Scientist: A phenylalanine on a strand of SsrA-binding protein from Katanobacteria meets two helices and a loop of our 69-residue minibinder.

The target sequence is: MLLVKNRRARYDYEILDTYTAGVVLYGYEVKSVREGNVNFEGAFVQVIGGEAFAVNLQIGRYSHQSQQYNEKEARRTRKLLLNKKEVLRLAQSTSLKGHFAIPLALILQHNLVKLELGVARSKKKYQKKQVLVERQVERDLQRARKAL

The starting binder is: PTLWERQLSLLERFFRNGAHFSDEDLAEFKIIEAMYKDYMKEYGSRIGEPEVDSIYLMYAFLAALAALQ

Co-folded model of the target and the binder:
Amino acid sequence: MLLVKNRRARYDYEILDTYTAGVVLYGYEVKSVREGNVNFEGAFVQVIGGEAFAVNLQIGRYSHQSQQYNEKEARRTRKLLLNKKEVLRLAQSTSLKGHFAIPLALILQHNLVKLELGVARSKKKYQKKQVLVERQVERDLQRARKAL
Amino acid sequence: PTLWERQLSLLERFFRNGAHFSDEDLAEFKIIEAMYKDYMKEYGSRIGEPEVDSIYLMYAFLAALAALQ
Repeated sequence: MLLVKNRRARYDYEILDTYTAGVVLYGYEVKSVREGNVNFEGAFVQVIGGEAFAVNLQIGRYSHQSQQYNEKEARRTRKLLLNKKEVLRLAQSTSLKGHFAIPLALILQHNLVKLELGVARSKKKYQKKQVLVERQVERDLQRARKAL
Repeated sequence: PTLWERQLSLLERFFRNGAHFSDEDLAEFKIIEAMYKDYMKEYGSRIGEPEVDSIYLMYAFLAALAALQ
């Protein structure tokens, strides 16, 4: 069952592939999603270190929520639950020129909130010269994580 | 503006402009990259904290987009 949809994504981009991922939400976030209080603007999906994350996805305040709501938590990074094959495929797809992952919808499946996400590219033709720097970006990220 | 605010603004322009960075946006990314390096010198040991992770993941996303363009 569709709870809320990212309408702009499907008009602005060609959606090449879709995934349905689990997402762990607090109880008050589930209520907010059921109210449709979600903002997809600027949200994306990033794969790093064999894991997938929804970043900058805003889930607003539930209308009857207690005083403990923290607005900084509205856009918290959320780990996505995908199997290993899906994460690998997603990582490979987003390594391609002009490809990126974005959230498309929040849905209810088997009584659980799931995030539908897609591999997208711009409908505009910008596919000329490519710089192969993906490995450099991965090395920078690995270096940053090892600095712990 | 903060590093996060600059990162977010740049990403929003990328999406608004049909998944494309203008020359001005690429110049902004160079500024963001310098700020990110300074940020990580100070906060890189705190990766795992939500705010640091957000900046780290956003930078990774922007860097990949800029490099592939």

How do they fit together?

Colleague: Every structure and binding effect we discuss is predicted by computation rather than measured. That target residue is Phe100, touched by binder Phe15 in helix 1, Ala19 in the following loop, and Phe61 and Leu65 in helix 3. Target Phe44 meets binder Leu11, Met58 and Phe61. Each round makes substitutions in the incumbent, the best binder so far, and is judged against it.

Scientist: What does Leu8His do in helix 1, where leucine only grazes target Asn56?

Colleague: The ranking hardly moves, so the start remains the incumbent. Histidine hydrogen-bonds to Asn56 and rests against target Arg75, but the pose shifts and binder Ser54 loses its hydrogen bond to target Thr77. Gains and losses may cancel.

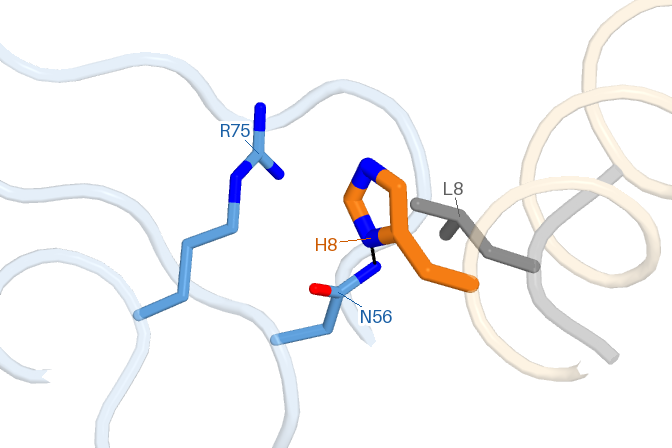
Leu8His is shown with the old side chain gray, the new one orange, and target Asn56 and Arg75 blue. These views use one predicted model apiece and draw its polar contacts as dashes; the description keeps to bonds found in a majority of the models.

Scientist: And Ala64Lys in helix 3? That alanine has no lasting contact with the target.

Colleague: Predicted affinity increases greatly, and Lys64 is carried forward. It hydrogen-bonds to target Thr94, including its backbone. The long side chain probably delivers an amino group across a gap alanine cannot span.

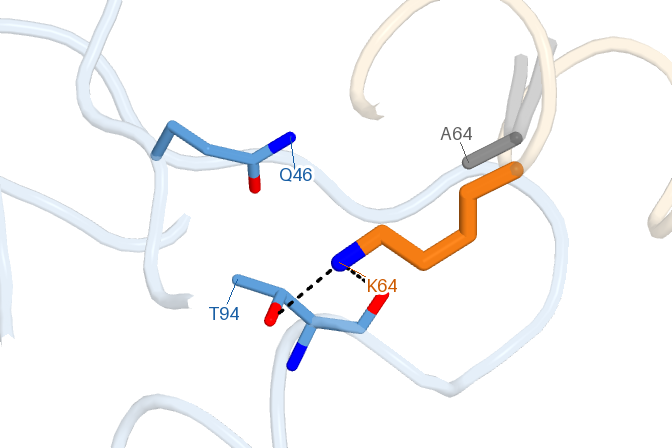
Ala64Lys appears with target Gln46 and Thr94.

Scientist: Binder Ala19 lies against target Phe100 and Ser122. What about Ala19Gly?

Colleague: The predicted effect is neutral, and alanine stays. Glycine's backbone hydrogen-bonds to target Tyr126, which binder His20 also touches, perhaps offsetting the lost methyl group.

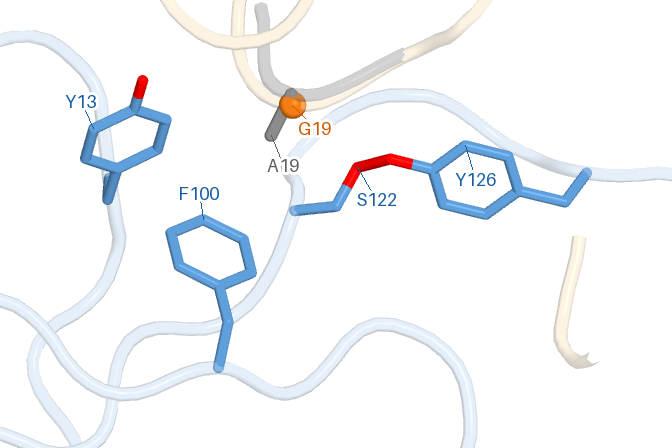
Ala19Gly is overlaid on the new pose with target Tyr13, Phe100, Ser122 and Tyr126.

Scientist: Near the end of helix 3, Leu68 contacts target Ser95 and Lys97. How does Leu68Asp fare?

Colleague: It ranks far higher and becomes the incumbent. Aspartate keeps the Lys97 contact and hydrogen-bonds to the backbone of target Gly98. Binder Lys64 now touches Ser95 and bonds to the backbones of target Leu96 and His99. A carboxylate plausibly suits this lysine-bearing loop and may help position Lys64.

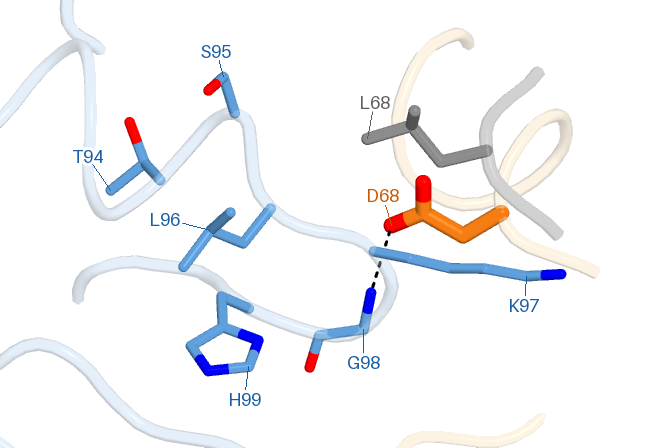
Leu68Asp appears beside the target stretch from Thr94 to His99.

Scientist: Suppose Glu12Tyr in helix 1 comes with Gly18Leu and Ala19Phe in the loop. On the target, Glu12 skims Gly42, Gly18's backbone bonds to Ser122, and Ala19 touches Tyr13, Phe100 and Ser122.

Colleague: Together they are expected to hurt badly. Tyr12 bonds to Gly42's backbone and meets target Phe44, while Phe19 keeps alanine's partners. But the pose shifts, Leu18 lacks the Ser122 bond, and binder Phe15 loses its backbone bond to Tyr13. The loop may be overcrowded, though no single substitution can be blamed.

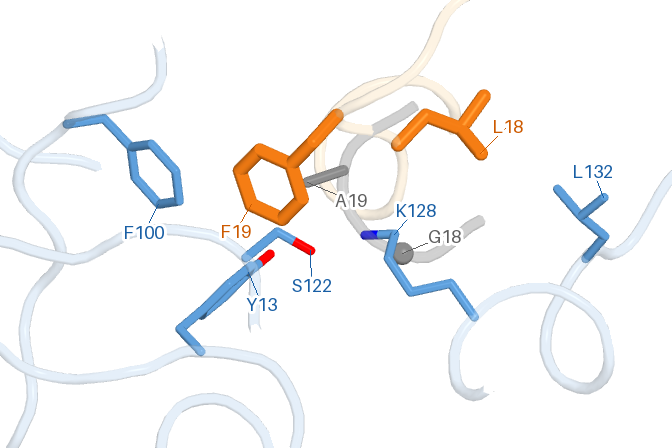
Ala19Phe and Gly18Leu are overlaid on the new pose with target Tyr13, Phe100, Ser122 and Lys128.

Scientist: What of Leu8Arg, Ala19Gly and Ala60Thr? Leu8 brushes target Asn56, Ala19 has those same partners, and Ala60 in helix 3 just reaches target Gln46 and Ile48.

Colleague: This ranks about level, so the incumbent stands. Thr60 hydrogen-bonds to Gln46, but binder Leu57 loses its hold on that residue, and Gly19 makes only faint contact. Arg8 lies against Asn56 and target Arg75, bringing positive charges together. These effects may balance.

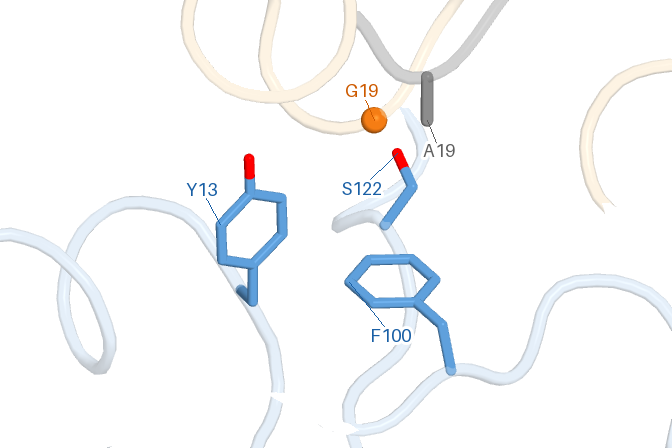
Ala19Gly appears with target Tyr13, Phe100 and Ser122.

Scientist: And Ala19Gly alone on this incumbent, removing the methyl that meets target Tyr13, Phe100 and Ser122?

Colleague: Predicted affinity is essentially unchanged. Glycine only brushes Tyr13 and Ser122, suggesting that alanine's packing contributes little.

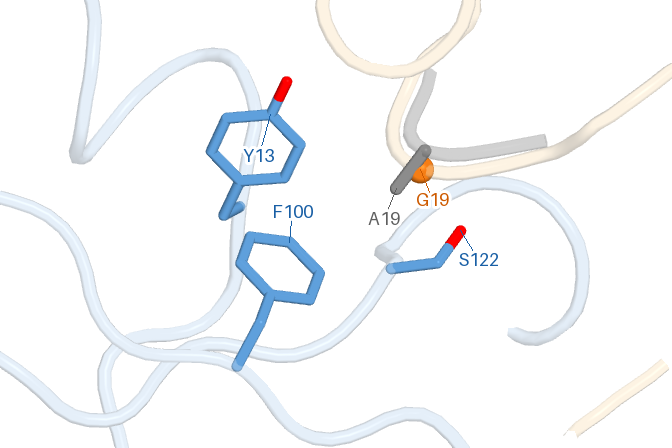
Target Tyr13, Phe100 and Ser122 are drawn around Ala19Gly.

Scientist: Binder Asp68 touches target Lys97 and bonds to Gly98's backbone. What happens with Asp68Phe?

Colleague: The predicted effect is strongly negative. The ring rests on target Ser95, Leu96 and Lys97 but cannot make the Gly98 bond, and binder Lys64 loses its bonds to target Leu96 and His99. Nonpolar contact seems a poor replacement for that polar network.

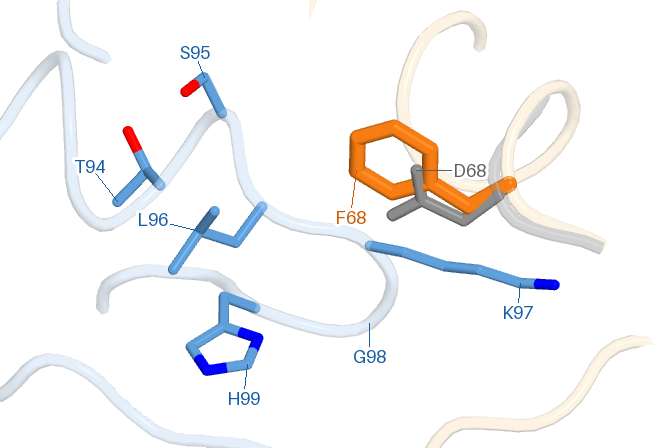
Asp68Phe appears beside target residues Thr94 through His99.

Scientist: And Asp68Trp, starting from those same Lys97 and Gly98 contacts?

Colleague: It is much less likely to bind, by the model, so Asp68 stays. Tryptophan spreads over target Leu96 through His99 and makes a backbone bond to Lys97. However, the pose shifts, and the backbones of binder Phe15 and Leu57 lose their bonds to target Tyr13 and Gln46. Accommodating the ring may displace the wider interface.

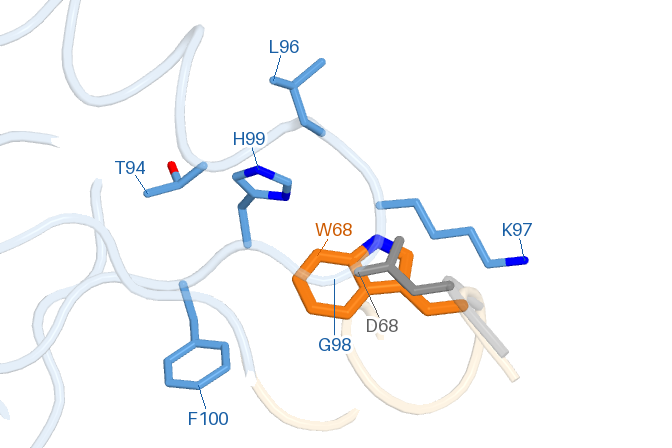
Asp68Trp appears with target Thr94 and Leu96 through Phe100.

Scientist: Asp53 in helix 3 has no consistent target partner. What does Asp53Phe bring?

Colleague: It is expected to help, and it joins the incumbent. The new ring meets the target's own Phe53, probably extending the hydrophobic patch that binder Leu57 already uses.

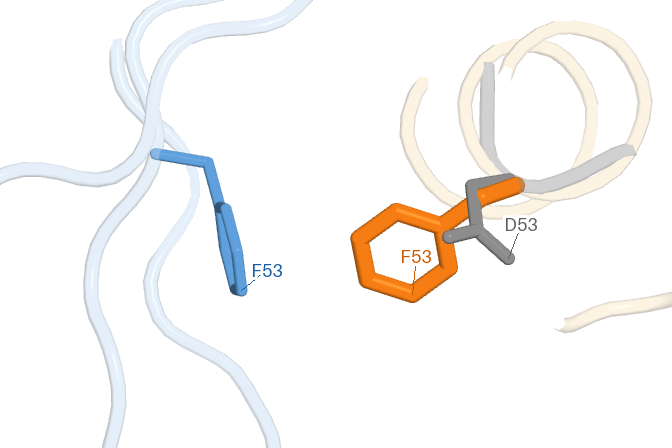
The binder's Asp53Phe appears with the target's Phe53.

Scientist: How about Leu11Thr in helix 1, where leucine sits on target Phe44?

Colleague: It ranks much the same and is not kept. Threonine touches Phe44 and target Gly42, and binder Phe15 also reaches Phe44, possibly compensating for the smaller side chain.

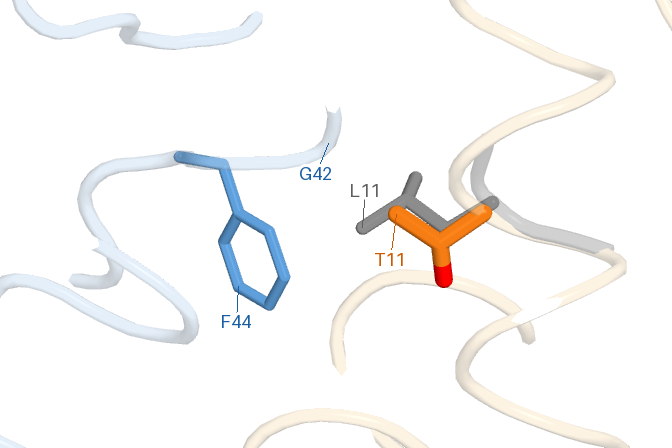
Leu11Thr is overlaid on the new pose with target Gly42 and Phe44.

Scientist: Ser54 in helix 3 hydrogen-bonds to target Thr77. What follows from Ser54Tyr?

Colleague: No clear effect is predicted, so serine remains. Tyrosine lies against target Val55 and bonds to target Asn56, while binder Leu57 lets go of target Gln46. It looks like an even exchange.

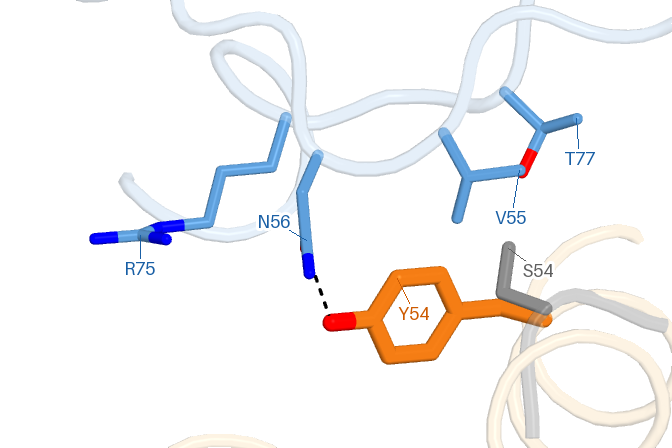
Ser54Tyr appears with target Val55, Asn56, Arg75 and Thr77.

Scientist: This round combines Glu12Asp, Phe15Tyr and Phe61Glu. On the target, Glu12 grazes Gly42; Phe15 contacts Gly42, Phe100 and Ile102, with its backbone bonding to Tyr13; and Phe61 contacts Phe44, Gln46 and Phe100. What results?

Colleague: Predicted affinity decreases sharply. The model cannot place the binder reliably, so there are no new contacts to interpret. Putting polarity and charge against an aromatic surface is a plausible cause, but the substitutions cannot be separated.

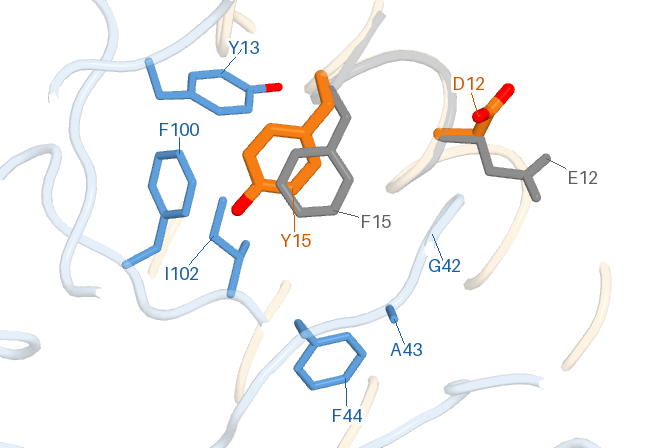
Phe15Tyr and Glu12Asp are laid onto the earlier pose with target Tyr13, Gly42, Phe44, Phe100 and Ile102.

Scientist: With binder Phe53 in place, Ala19 still touches target Tyr13, Phe100 and Ser122. How does Ala19Gly compare here?

Colleague: Again the ranking is level, and alanine stays. Glycine scarcely reaches Tyr13 and Ser122, while binder Phe14 picks up Phe100, perhaps filling in.

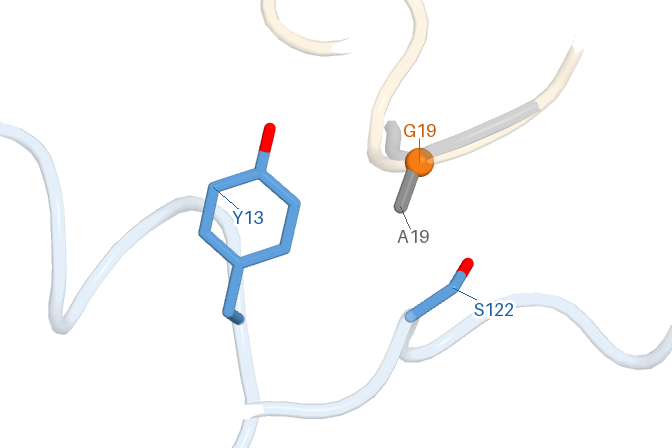
Ala19Gly is overlaid on the new pose with target Tyr13 and Ser122.

Scientist: What about Leu8Arg, Ala60Thr and Leu65Met? On the target, Leu8 skims Gly42 and Asn56, Ala60 skims Gln46 and Ile48, and Leu65 rests on Phe100.

Colleague: The predicted effect is positive, and all three are carried forward. Met65 spans target Gly98 and Phe100, Thr60 bonds to Gln46, and Arg8 lies against target Arg75 despite their like charges. Methionine's flexibility may improve the fit, since the other two brought no gain alongside Ala19Gly. That was on a different incumbent, though, so credit stays with the group.

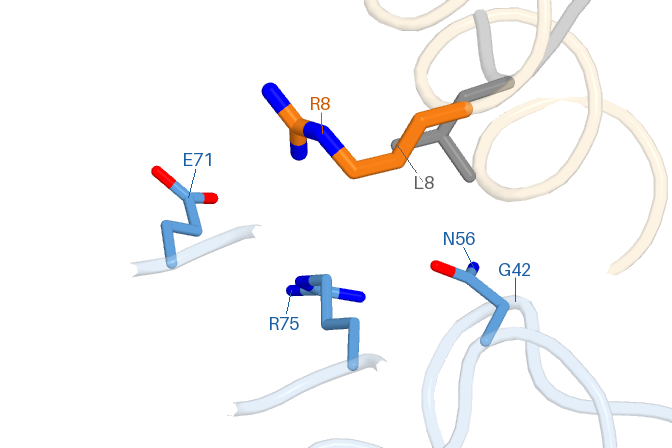
Leu8Arg appears with target Gly42, Asn56, Glu71 and Arg75.

Scientist: Binder Ala19 now contacts target Tyr13 and Phe100. What does Ala19Gln do?

Colleague: It ranks lower. Glutamine keeps both partners and adds target Ser122, but binder Phe15 loses its backbone bond to Tyr13. The longer side chain may crowd this corner.

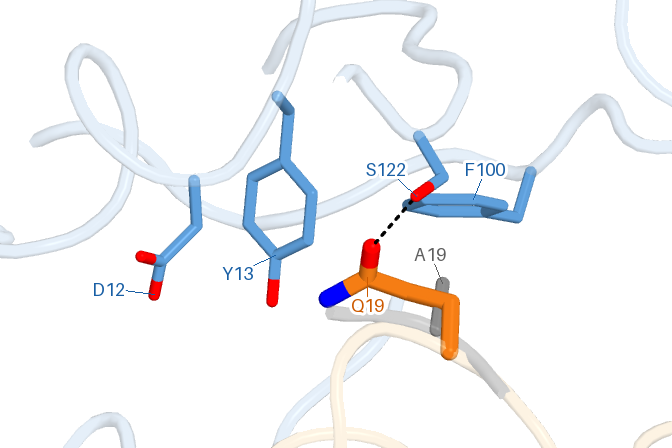
Ala19Gln appears with target Asp12, Tyr13, Phe100 and Ser122.

Scientist: And Ala19Met, replacing the same methyl against target Tyr13 and Phe100?

Colleague: That is also expected to hurt. Methionine touches both and target Ser122, so the contacts do not explain the decline. With polar and nonpolar replacements both disfavored, size seems the likelier issue.

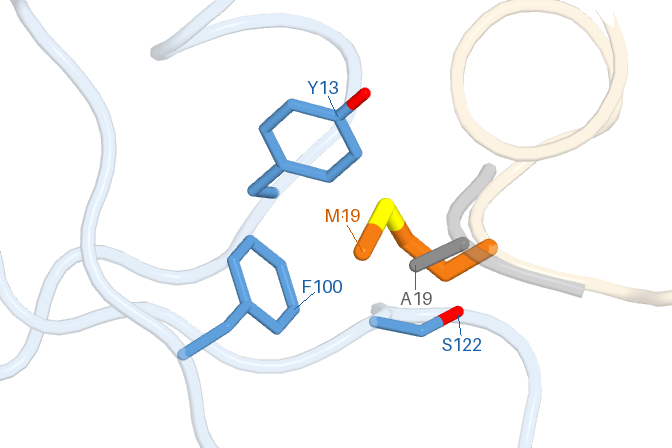
Ala19Met appears with target Tyr13, Phe100 and Ser122.

Scientist: Consider Ala19Phe, Phe53Met and Lys64Phe. Ala19 meets target Tyr13 and Phe100, and binder Phe53 meets target Phe53 and Thr77. Lys64 touches target Ser95 and bonds to the backbones of target Thr94, Leu96 and His99.

Colleague: By the model, this variant is far less likely to bind. Phe19 adds target Ser122, but neither Met53 nor Phe64 holds a stable contact, and binder Phe15 loses its Tyr13 bond. Losing lysine's bonds probably matters, though all three substitutions could contribute.

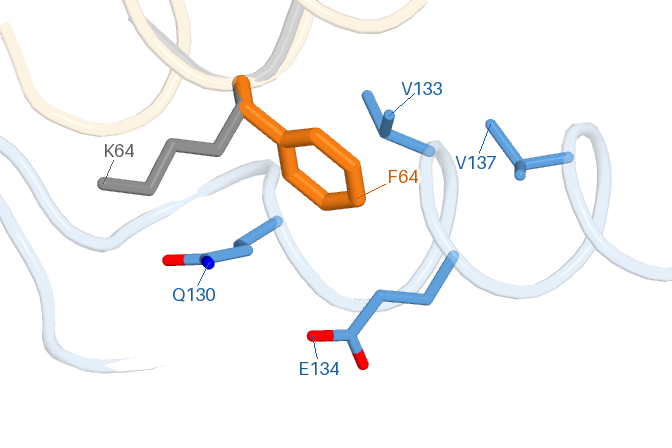
Lys64Phe is overlaid on the new pose with target Gln130, Val133, Glu134 and Val137.

Scientist: Leu57 in helix 3 sits against target Ile48, Phe53 and Val55. How does Leu57Val do?

Colleague: Predicted affinity holds about steady, and leucine stays. Valine keeps Ile48 and Val55 and trades target Phe53 for Phe44 and Gln46. This surface apparently accepts either branched hydrophobic residue.

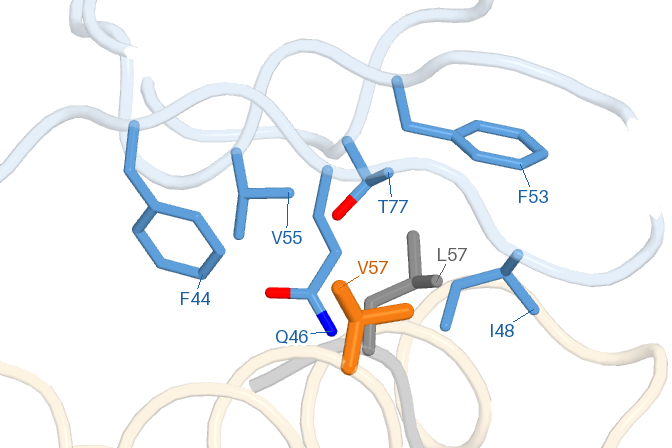
Leu57Val appears with target Phe44, Gln46, Ile48, Phe53 and Val55.

Scientist: Which design comes out best overall?

Colleague: The one carrying Leu8Arg, Asp53Phe, Ala60Thr, Ala64Lys, Leu65Met and Leu68Asp. It ranks far higher than the start, and its interface is confidently predicted.

Its sequence is: PTLWERQRSLLERFFRNGAHFSDEDLAEFKIIEAMYKDYMKEYGSRIGEPEVFSIYLMYTFLAKMAADQ

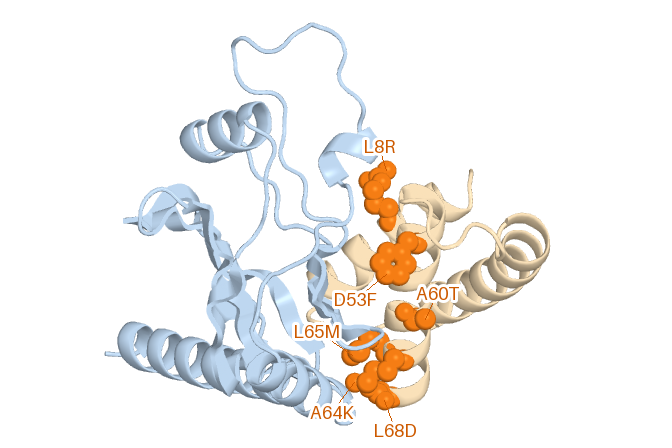
The whole complex shows the target in pale blue and the binder in pale orange, with side chains that differ from the start as orange spheres.

Scientist: So what does this target want from a binder?

Colleague: The predictions favor a hydrophobic center with a polar edge. Binder Phe15 and Phe61 cover target Phe44 and Phe100, flanked by Leu11, Met58 and Met65. An aromatic ring at binder position 53 extends that surface, and position 57 takes leucine or valine. Arg8, Thr60 and Met65 are supported only as a set.

At the edge, the largest predicted gains come from binder Lys64 and Asp68, a long donor and a short acceptor that engage the target backbone between Thr94 and His99. The predictions favor keeping binder position 19 as small as alanine or glycine and preserving the backbone bonds of Phe15 and Gly18. They argue against bulky hydrophobic residues at 68 and, on the weaker evidence of a combined round, against making the central phenylalanines polar.